# Editing an antibody Fv against a Tn5 transposase dimerisation domain protein

The target is a bacterial Transposase Tn5 dimerisation domain-containing protein.

Target sequence: MVAWRVMFLTMQSRAVPDMPSDVLLELEEWQALYCHHHQTKTPPPQPPTLAVAVRMIGRLGGFIGRKSDGHPGSTVIWRGLQRLQDLAAAWRLWRGA

Starting Fv, numbered sequentially along each chain: VH: EVQLVESGGGLVQPGGSLRLSCAASGFTLSDYPMHWVRQAPGKGLEWVAGIFPKYNVPYYADSVKGRFTISADTSKNTAYLQMNSLRAEDTAVYYCARGRPSRGSVIEYWGQGTLVTVSS VL: DIQMTQSPSSLSASVGDRVTITCRASQFIYNNDVAWYQQKPGKAPKLLIYGASNLASGVPSRFSGSGSGTDFTLTISSLQPEDFATYYCQQDLSFPYTFGQGTKVEIK

This is the structural model for those sequences.
């Protein structure tokens, strides 16, 4: 995992919230993120937006996500991205070849 | 030979807790998805929980979410189901099961089951 | 949750008969993520079919599965005495992986 991904997610999710998250996330990463959140094997036809993806990643990293909590910070996003690697590996096993 | 042996079932009062164990042999637990499935007496099958032990990625049925915790100890090659705040409707035979190595949502091997009875 | 509804709830048939059990999903099942299991009294279930139509290892070829979308079928082409059991369908598309209510097959 590279530090620029954390910085991009932290800063750009606020600046360009409607940007598709696949500018930054690999296919298996955003599919696993979505499928874990919704507890399904069926990925969406399009990647989540950057704003939606960042909040999901933040939740993996310990972000509670109440309105008063604001936006996930870089530390929480970094932890979430580490966890996302495990989710992507698990998604591959769940889905099969 | 793949074997799954459940233990820890018994009689417990409503509101009580119980921990089920699933001892695995013939395969490395961390390499396979694991499931718990229950069957109330005279009733059908109900999926309860699943986990990828290597990655510690658990999933739960809504009926048990917040009350049950699935886990694994790879050093003991054993999966667990911690059941808290038990209710009468949790009375069932509980099966431990292993998913396929590919397409882990498909359950391939089942244990013998252990009976949990929740009664006053 | 996706509901799986089996039909019939029970049936009686003779050895050699063709038996058909259906399973209907409350939602479209992407990738034909449906499995079929056999359970004999006092025993754990046994996998028969996965992916709607793939025969599991060691399962006799008289068992077959078909269907897509919301409608799925398990067929036993020539019923044998050892096929007396209860059969369950299961969707494995999304958590929780719900089962049908079961179909009891009795041999006349």
């Amino acid at each position: 995992m590279v530090a620029w991904r954390v910085m991009f997610l932290t800063m750009q999710s606020r600046a360009v919230p409607d940007m598709p998250s696949d500018v930054l996330l690999e296919l298996e990463e955003w599919q696993a993120l979505y499928c874990h959140h919704h507890q399904t094997k069926t990925p969406p036809p399009q990647p989540p937006t950057l704003a939606v993806a960042v909040r999901m990643i933040g939740r993996l990293g310990g972000f509670i996500g109440r309105k008063s909590d604001g936006h996930p910070g870089s530390t929480v996003i970094w932890r979430g991205l580490q966890r996302l690697q495990d989710l992507a590996a698990a998604w591959r096993l769940w889905r099969g070849a | 030979e793949v074997q799954l042996v459940e233990s820890g079932g018994g009689l417990v009062q409503p509101g009580g807790s119980l921990r089920l164990s699933c001892a695995a042999s013939g395969f490395t637990l961390s390499d396979y998805p694991m499931h718990w499935v229950r069957q109330a007496p005279g009733k059908g099958l109900e999926w309860v929980a699943g986990i990828f032990p290597k990655y510690n990625v658990p999933y739960y049925a809504d009926s048990v979410k917040g009350r049950f915790t699935i886990s694994a100890d790879t050093s003991k090659n054993t999966a667990y189901l911690q059941m808290n705040s038990l209710r009468a409707e949790d009375t069932a035979v509980y099966y431990c099961a292993r998913g396929r190595p590919s397409r882990g949502s498909v359950i391939e091997y089942w244990g013998q089951g252990t009976l949990v009875t929740v009664s006053s | 949750d996706i509901q799986m509804t089996q039909s019939p709830s029970s049936l009686s048939a003779s050895v050699g008969d063709r038996v058909t059990i259906t399973c209907r999903a409350s939602q479209f099942i992407y990738n034909n993520d449906v499995a079929w299991y056999q359970q004999k009294p006092g025993k754990a279930p046994k996998l028969l079919i996965y992916g709607a139509s793939n025969l599991a290892s060691g399962v006799p070829s008289r068992f077959s599965g078909s269907g897509s979308g919301t409608d799925f079928t398990l067929t036993i082409s020539s019923l044998q005495p050892e096929d007396f059991a209860t059969y369950y369908c299961q969707q494995d598309l999304s958590f929780p992986y719900t089962f049908g209510q079961g179909t009891k097959v009795e041999i006349k």

All structures and binding outcomes here are computed predictions, not measurements.

## Round 1

Q: What does light-chain D92N, in CDR-L3, do to predicted binding?

A: The predicted effect is negative, so the starting design remains the reference, the best design so far. D92 forms a salt bridge and a backbone hydrogen bond with target K41, whereas the variant cannot be placed reliably. Asparagine is similar in size but neutral, which suggests that the charge matters.

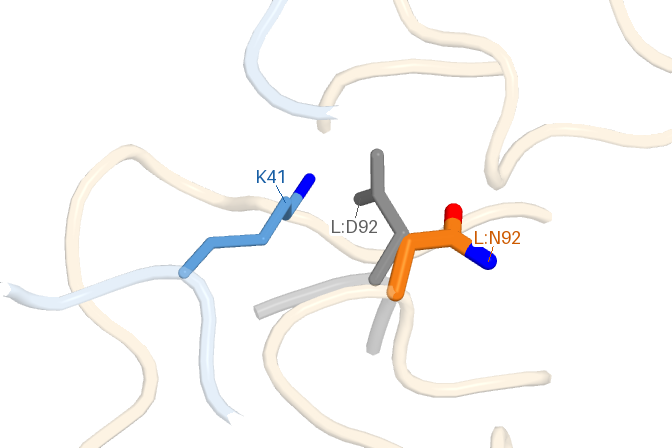
Light-chain D92N beside target K41, with the old side chain gray, the new one orange and the target blue. Dashes in these pictures mark polar contacts in a single prediction; the description keeps to bonds found in a majority of the models.

## Round 2

Q: How does heavy-chain Y55N, in CDR-H2, fare?

A: It underperforms in silico and is dropped. Y55 lies against helical target residues D86, A89 and A90 and makes a backbone hydrogen bond to target R83. No dependable pose emerges with asparagine, which may be too short to cover this surface.

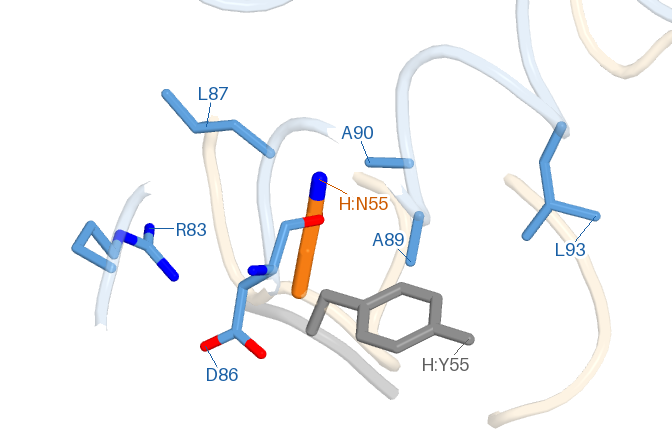
Heavy-chain Y55N, laid onto the earlier design's pose, with target R83, D86, L87, A89, A90 and L93.

## Round 3

Q: What follows from light-chain Y30T, in CDR-L1?

A: Predicted binding is essentially unchanged, and the reference keeps Y30. The tyrosine has no consistent target contact at this stage, while threonine hydrogen-bonds to target T42. The new bond may only repay the cost of taking its polar groups out of water.

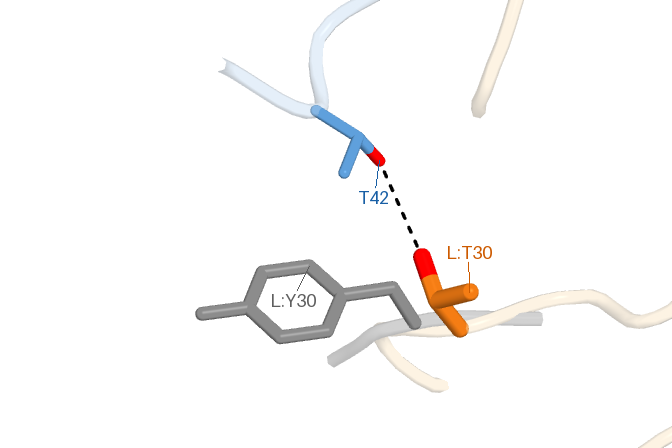
Light-chain Y30T beside target T42.

## Round 4

Q: Heavy-chain Y59F removes a hydroxyl from CDR-H2. What is the result?

A: The edit is predicted to diminish binding, so Y59 stays. Tyrosine hydrogen-bonds to target H36 and rests against target H36, Q39 and W94. Phenylalanine keeps the ring yet yields no trustworthy pose, pointing to a role for the hydroxyl.

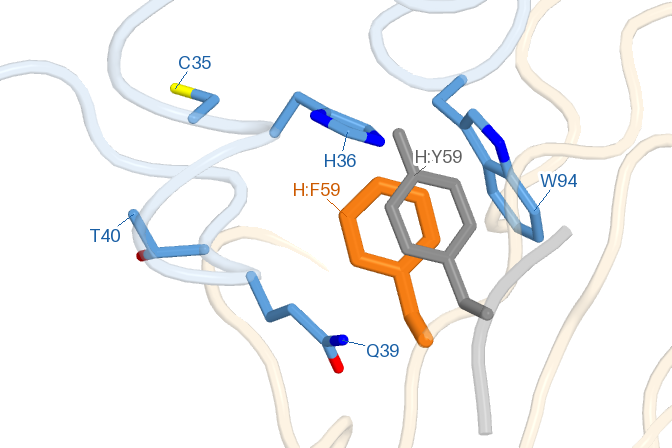
Heavy-chain Y59F among target C35, H36, Q39, T40 and W94.

## Round 5

Q: Heavy-chain G104Q adds a side chain in CDR-H3. How does it compare?

A: It outperforms the reference in silico and replaces it. G104 shares a backbone-to-backbone hydrogen bond with target L93, while Q104 has no persistent target contact. Heavy-chain S105 now lies against target W94, which heavy-chain P33 and H35 cease to touch. Replacing a flexible glycine may reshape the loop, but the contacts do not clearly explain the gain.

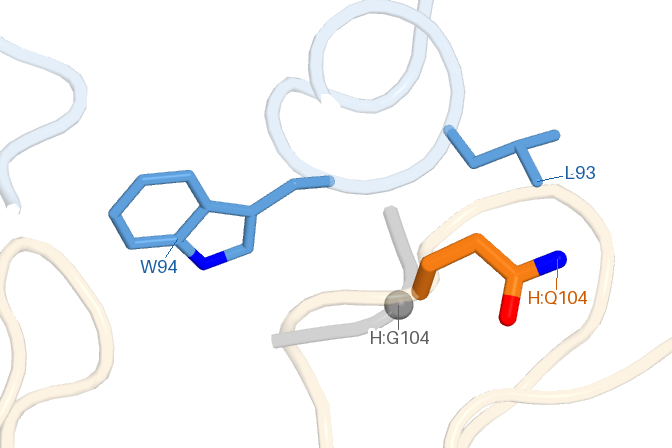
Heavy-chain G104Q with target L93 and W94.

## Round 6

Q: What happens with heavy-chain S105F, the next position in CDR-H3?

A: The predicted effect is strongly negative, and S105 is retained. Serine hydrogen-bonds to target K41 and fits against target W94; the variant has no reliable placement. Phenylalanine lacks the hydroxyl and probably crowds this spot, though the edit cannot separate those causes.

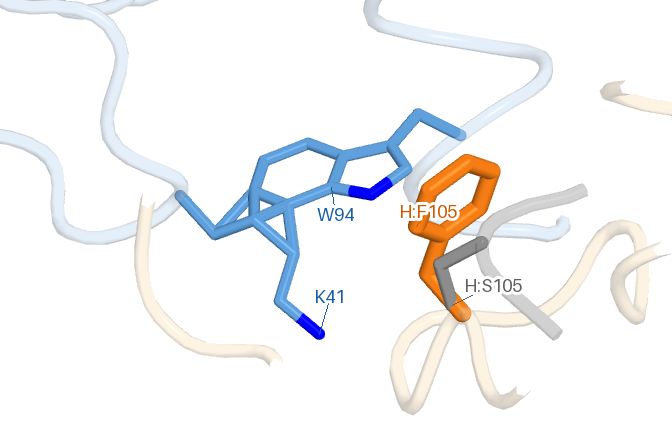
Heavy-chain S105F with target K41 and W94.

## Round 7

Q: Heavy-chain Y55Q puts a different amide at this CDR-H2 position. How does it fare?

A: It is predicted to boost binding and joins G104Q in the reference. Q55 keeps the backbone hydrogen bond to target R83 and the packing against D86, A89 and A90, giving up tyrosine's contact with target L93. One methylene longer than asparagine, glutamine plausibly has the reach that Y55N lacks.

Other shifts may contribute. Heavy-chain V57 meets target D86, and heavy-chain R103 hydrogen-bonds to the backbone of target K41, though this brings like charges close. Heavy-chain S105 loses its packing against target W94.

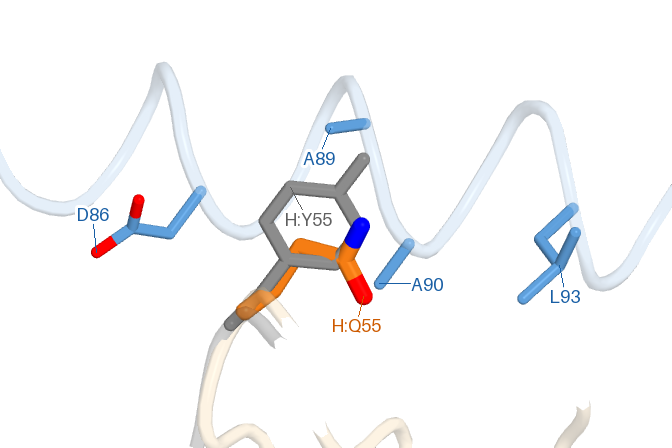
Heavy-chain Y55Q with target D86, A89, A90 and L93.

## Round 8

Q: What is the effect of light-chain F95M, in CDR-L3?

A: The variant underperforms by a wide margin in silico and is set aside. F95 presses against target Q39 and W94, and its backbone hydrogen-bonds to that of Q39. With methionine the pose is uncertain. A flexible side chain apparently cannot replace the flat, rigid ring.

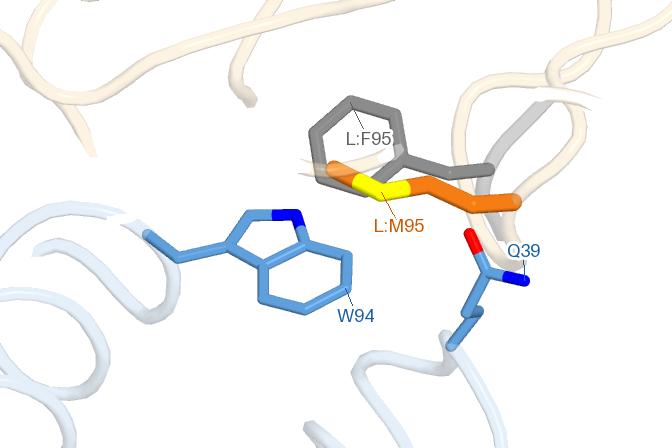
Light-chain F95M with target Q39 and W94.

## Round 9

Q: How does heavy-chain P33G, in CDR-H1, change the prediction?

A: It is predicted to diminish binding sharply, so P33 remains. In the current reference, proline touches target L93, while the glycine variant finds no convincing pose. Glycine removes that nonpolar surface and frees the backbone, and either change could be responsible.

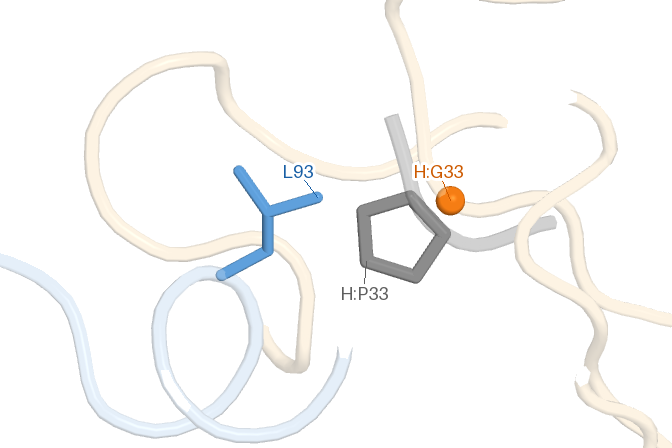
Heavy-chain P33G beside target L93.

## Round 10

Q: Heavy-chain Q55W brings a large aromatic side chain to CDR-H2. What results?

A: The predicted effect is neutral, and the reference keeps Q55. Tryptophan preserves the contacts with target R83, D86, A89 and A90 and adds L93. Heavy-chain S105 regains target W94, but heavy-chain V57 leaves target D86, and heavy-chain R103 loses packing and a hydrogen bond at target K41. These changes may cancel. Position 55 seems to accept varied chemistry, given enough length.

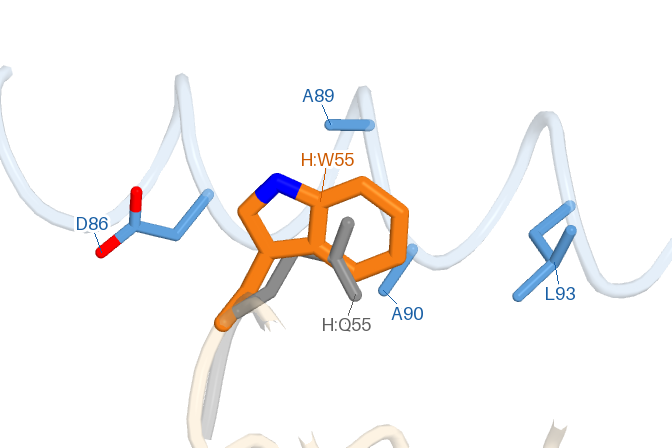
Heavy-chain Q55W with target D86, A89, A90 and L93.

## Round 11

Q: What does heavy-chain Y59N, in CDR-H2, do?

A: Its predicted effect is strongly negative, and it is not kept. Y59 here hydrogen-bonds to target H36 and lies against H36 and Q39; the variant cannot be positioned with confidence. Asparagine can form hydrogen bonds but is much shorter. Together with Y59F, this suggests that the site favors both a ring and the hydroxyl at its tip.

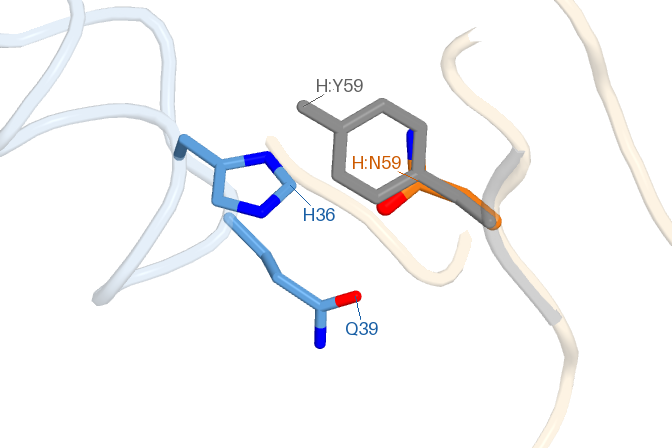
Heavy-chain Y59N, laid onto the earlier design's pose, with target H36 and Q39.

## Round 12

Q: Heavy-chain N56D adds a negative charge to CDR-H2. How does it compare?

A: It comes out about level in silico, leaving the reference unchanged. Both residues make a backbone hydrogen bond to target R83, and aspartate gains no salt bridge with that arginine. A contact made through the backbone is plausibly indifferent to this swap.

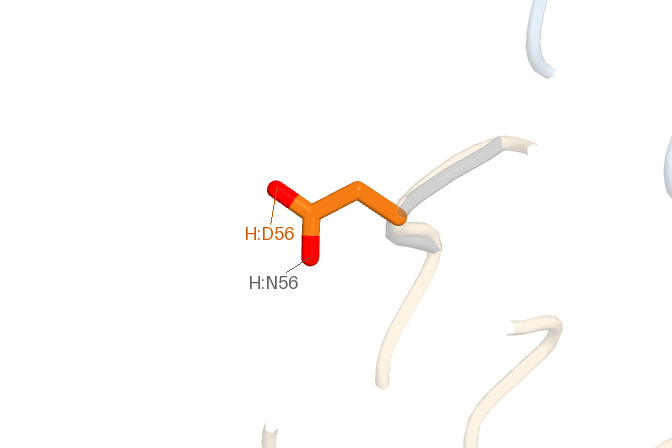
Heavy-chain N56D, with no target residue near enough to be drawn.

## Round 13

Q: What comes of light-chain D33W, in CDR-L1?

A: The edit is predicted to diminish binding greatly, so D33 stays. Like light-chain D92, this aspartate forms a salt bridge with target K41. Tryptophan gives no credible pose. Losing the charge is a likely cause, and the added bulk may compound it.

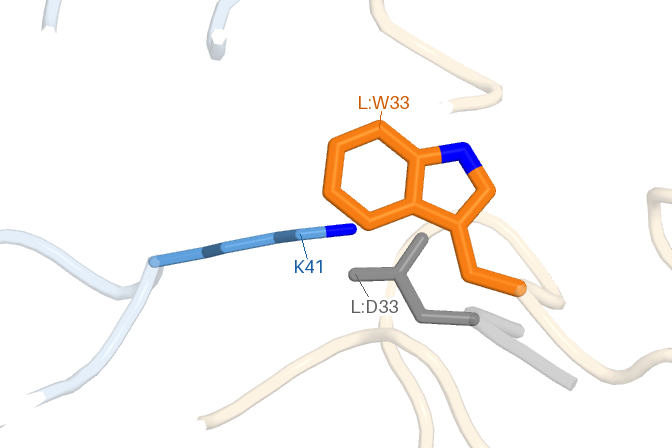
Light-chain D33W beside target K41.

## Round 14

Q: How does heavy-chain P101K, in CDR-H3, perform?

A: The predicted effect is positive, and this variant becomes the reference. Lysine lies against target L93 just as proline does, presumably using its hydrocarbon stretch, and gains no salt bridge. Heavy-chain S105 recovers its packing against target W94, while heavy-chain R103 gives up its hydrogen bonds and packing with target K41. Removing proline may let the loop settle differently and separate those positive charges.

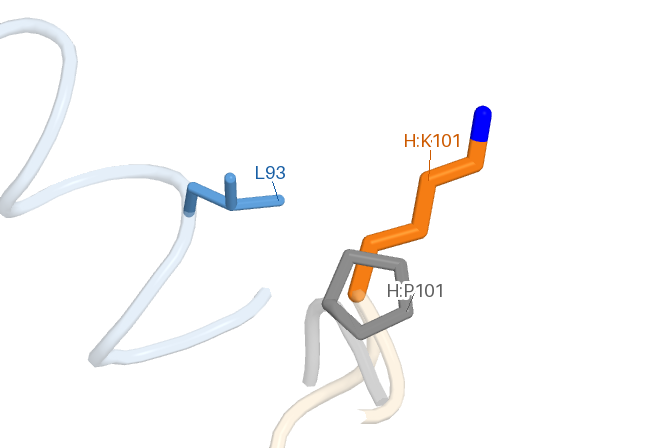
Heavy-chain P101K beside target L93.

## Round 15

Q: Heavy-chain F52L swaps one hydrophobic residue for another in CDR-H2. What happens?

A: It underperforms severely in silico, and F52 is kept. The phenylalanine spans target A90, L93 and W94, whereas the leucine variant has no well-defined pose. Hydrophobicity alone seems insufficient; covering this patch probably takes the ring's breadth.

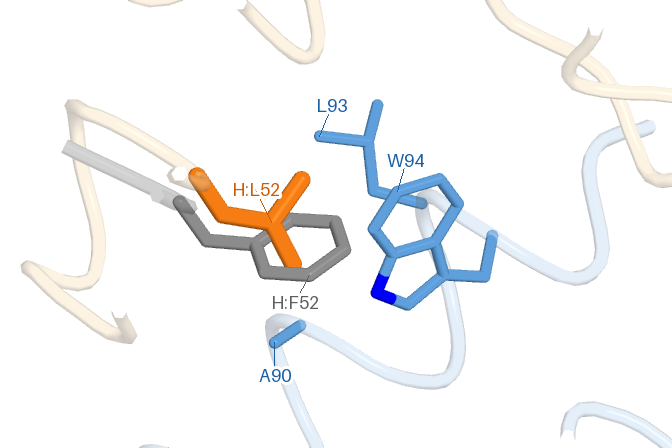
Heavy-chain F52L with target A90, L93 and W94.

## Round 16

Q: Heavy-chain R103D reverses a charge in CDR-H3. What is the outcome?

A: The predicted effect is negative, so the reference retains R103. The arginine now only grazes target R95 and G96, and aspartate makes no lasting contact. An acid might seem suited to target K41 or R95, but no such pairing appears. The contacts leave this loss unexplained.

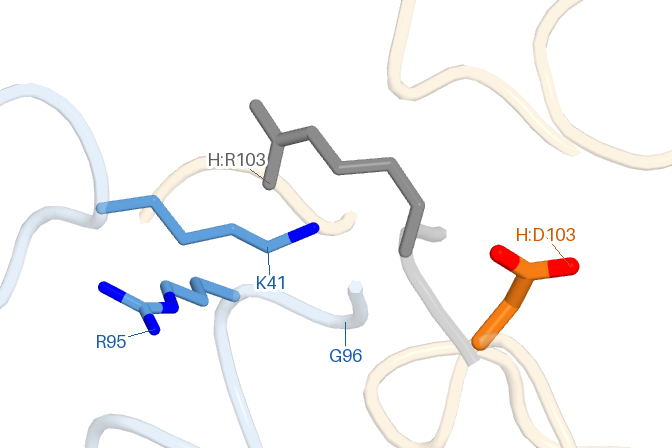
Heavy-chain R103D with target K41, R95 and G96.

## The resulting design

The best design carries heavy-chain Y55Q/P101K/G104Q and an unchanged light chain. It far outperforms the start in silico, and its interface is predicted with moderate confidence.

Final sequence: VH: EVQLVESGGGLVQPGGSLRLSCAASGFTLSDYPMHWVRQAPGKGLEWVAGIFPKQNVPYYADSVKGRFTISADTSKNTAYLQMNSLRAEDTAVYYCARGRKSRQSVIEYWGQGTLVTVSS VL: DIQMTQSPSSLSASVGDRVTITCRASQFIYNNDVAWYQQKPGKAPKLLIYGASNLASGVPSRFSGSGSGTDFTLTISSLQPEDFATYYCQQDLSFPYTFGQGTKVEIK

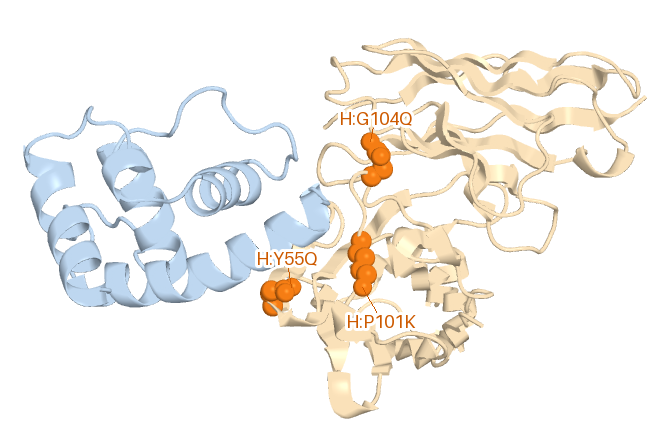
The whole final complex, with the target pale blue, the binder pale orange and the side chains of heavy-chain Y55Q/P101K/G104Q as orange spheres.

## What this target wants from a binder

At the target loop from Q39 to T42, the predictions favor acidic partners for K41, supplied by light-chain D33 and D92. Light-chain L93 and F95 hold this loop through backbone hydrogen bonds, and light-chain S94 bonds to target T40. An aromatic ring is favored at light-chain 95, against target Q39 and W94, and a tyrosine at heavy-chain 59, reaching target H36.

Along the target's helical face from R83 to W94, the predictions favor close packing: an aromatic ring at heavy-chain 52, proline at heavy-chain 33 and a small polar serine at heavy-chain 105. Heavy-chain 55 appears to need reach, with glutamine and tryptophan doing about equally well. In CDR-H3, heavy-chain K101 and Q104 are preferred, perhaps for their effect on loop shape.

The predictions argue against removing the acids around target K41, replacing the rings at heavy-chain 52 and 59 or light-chain 95, and stripping the hydroxyl from heavy-chain Y59. On the heavy chain they also disfavor glycine at 33, asparagine at 55, aspartate at 103 and a bulky ring at 105.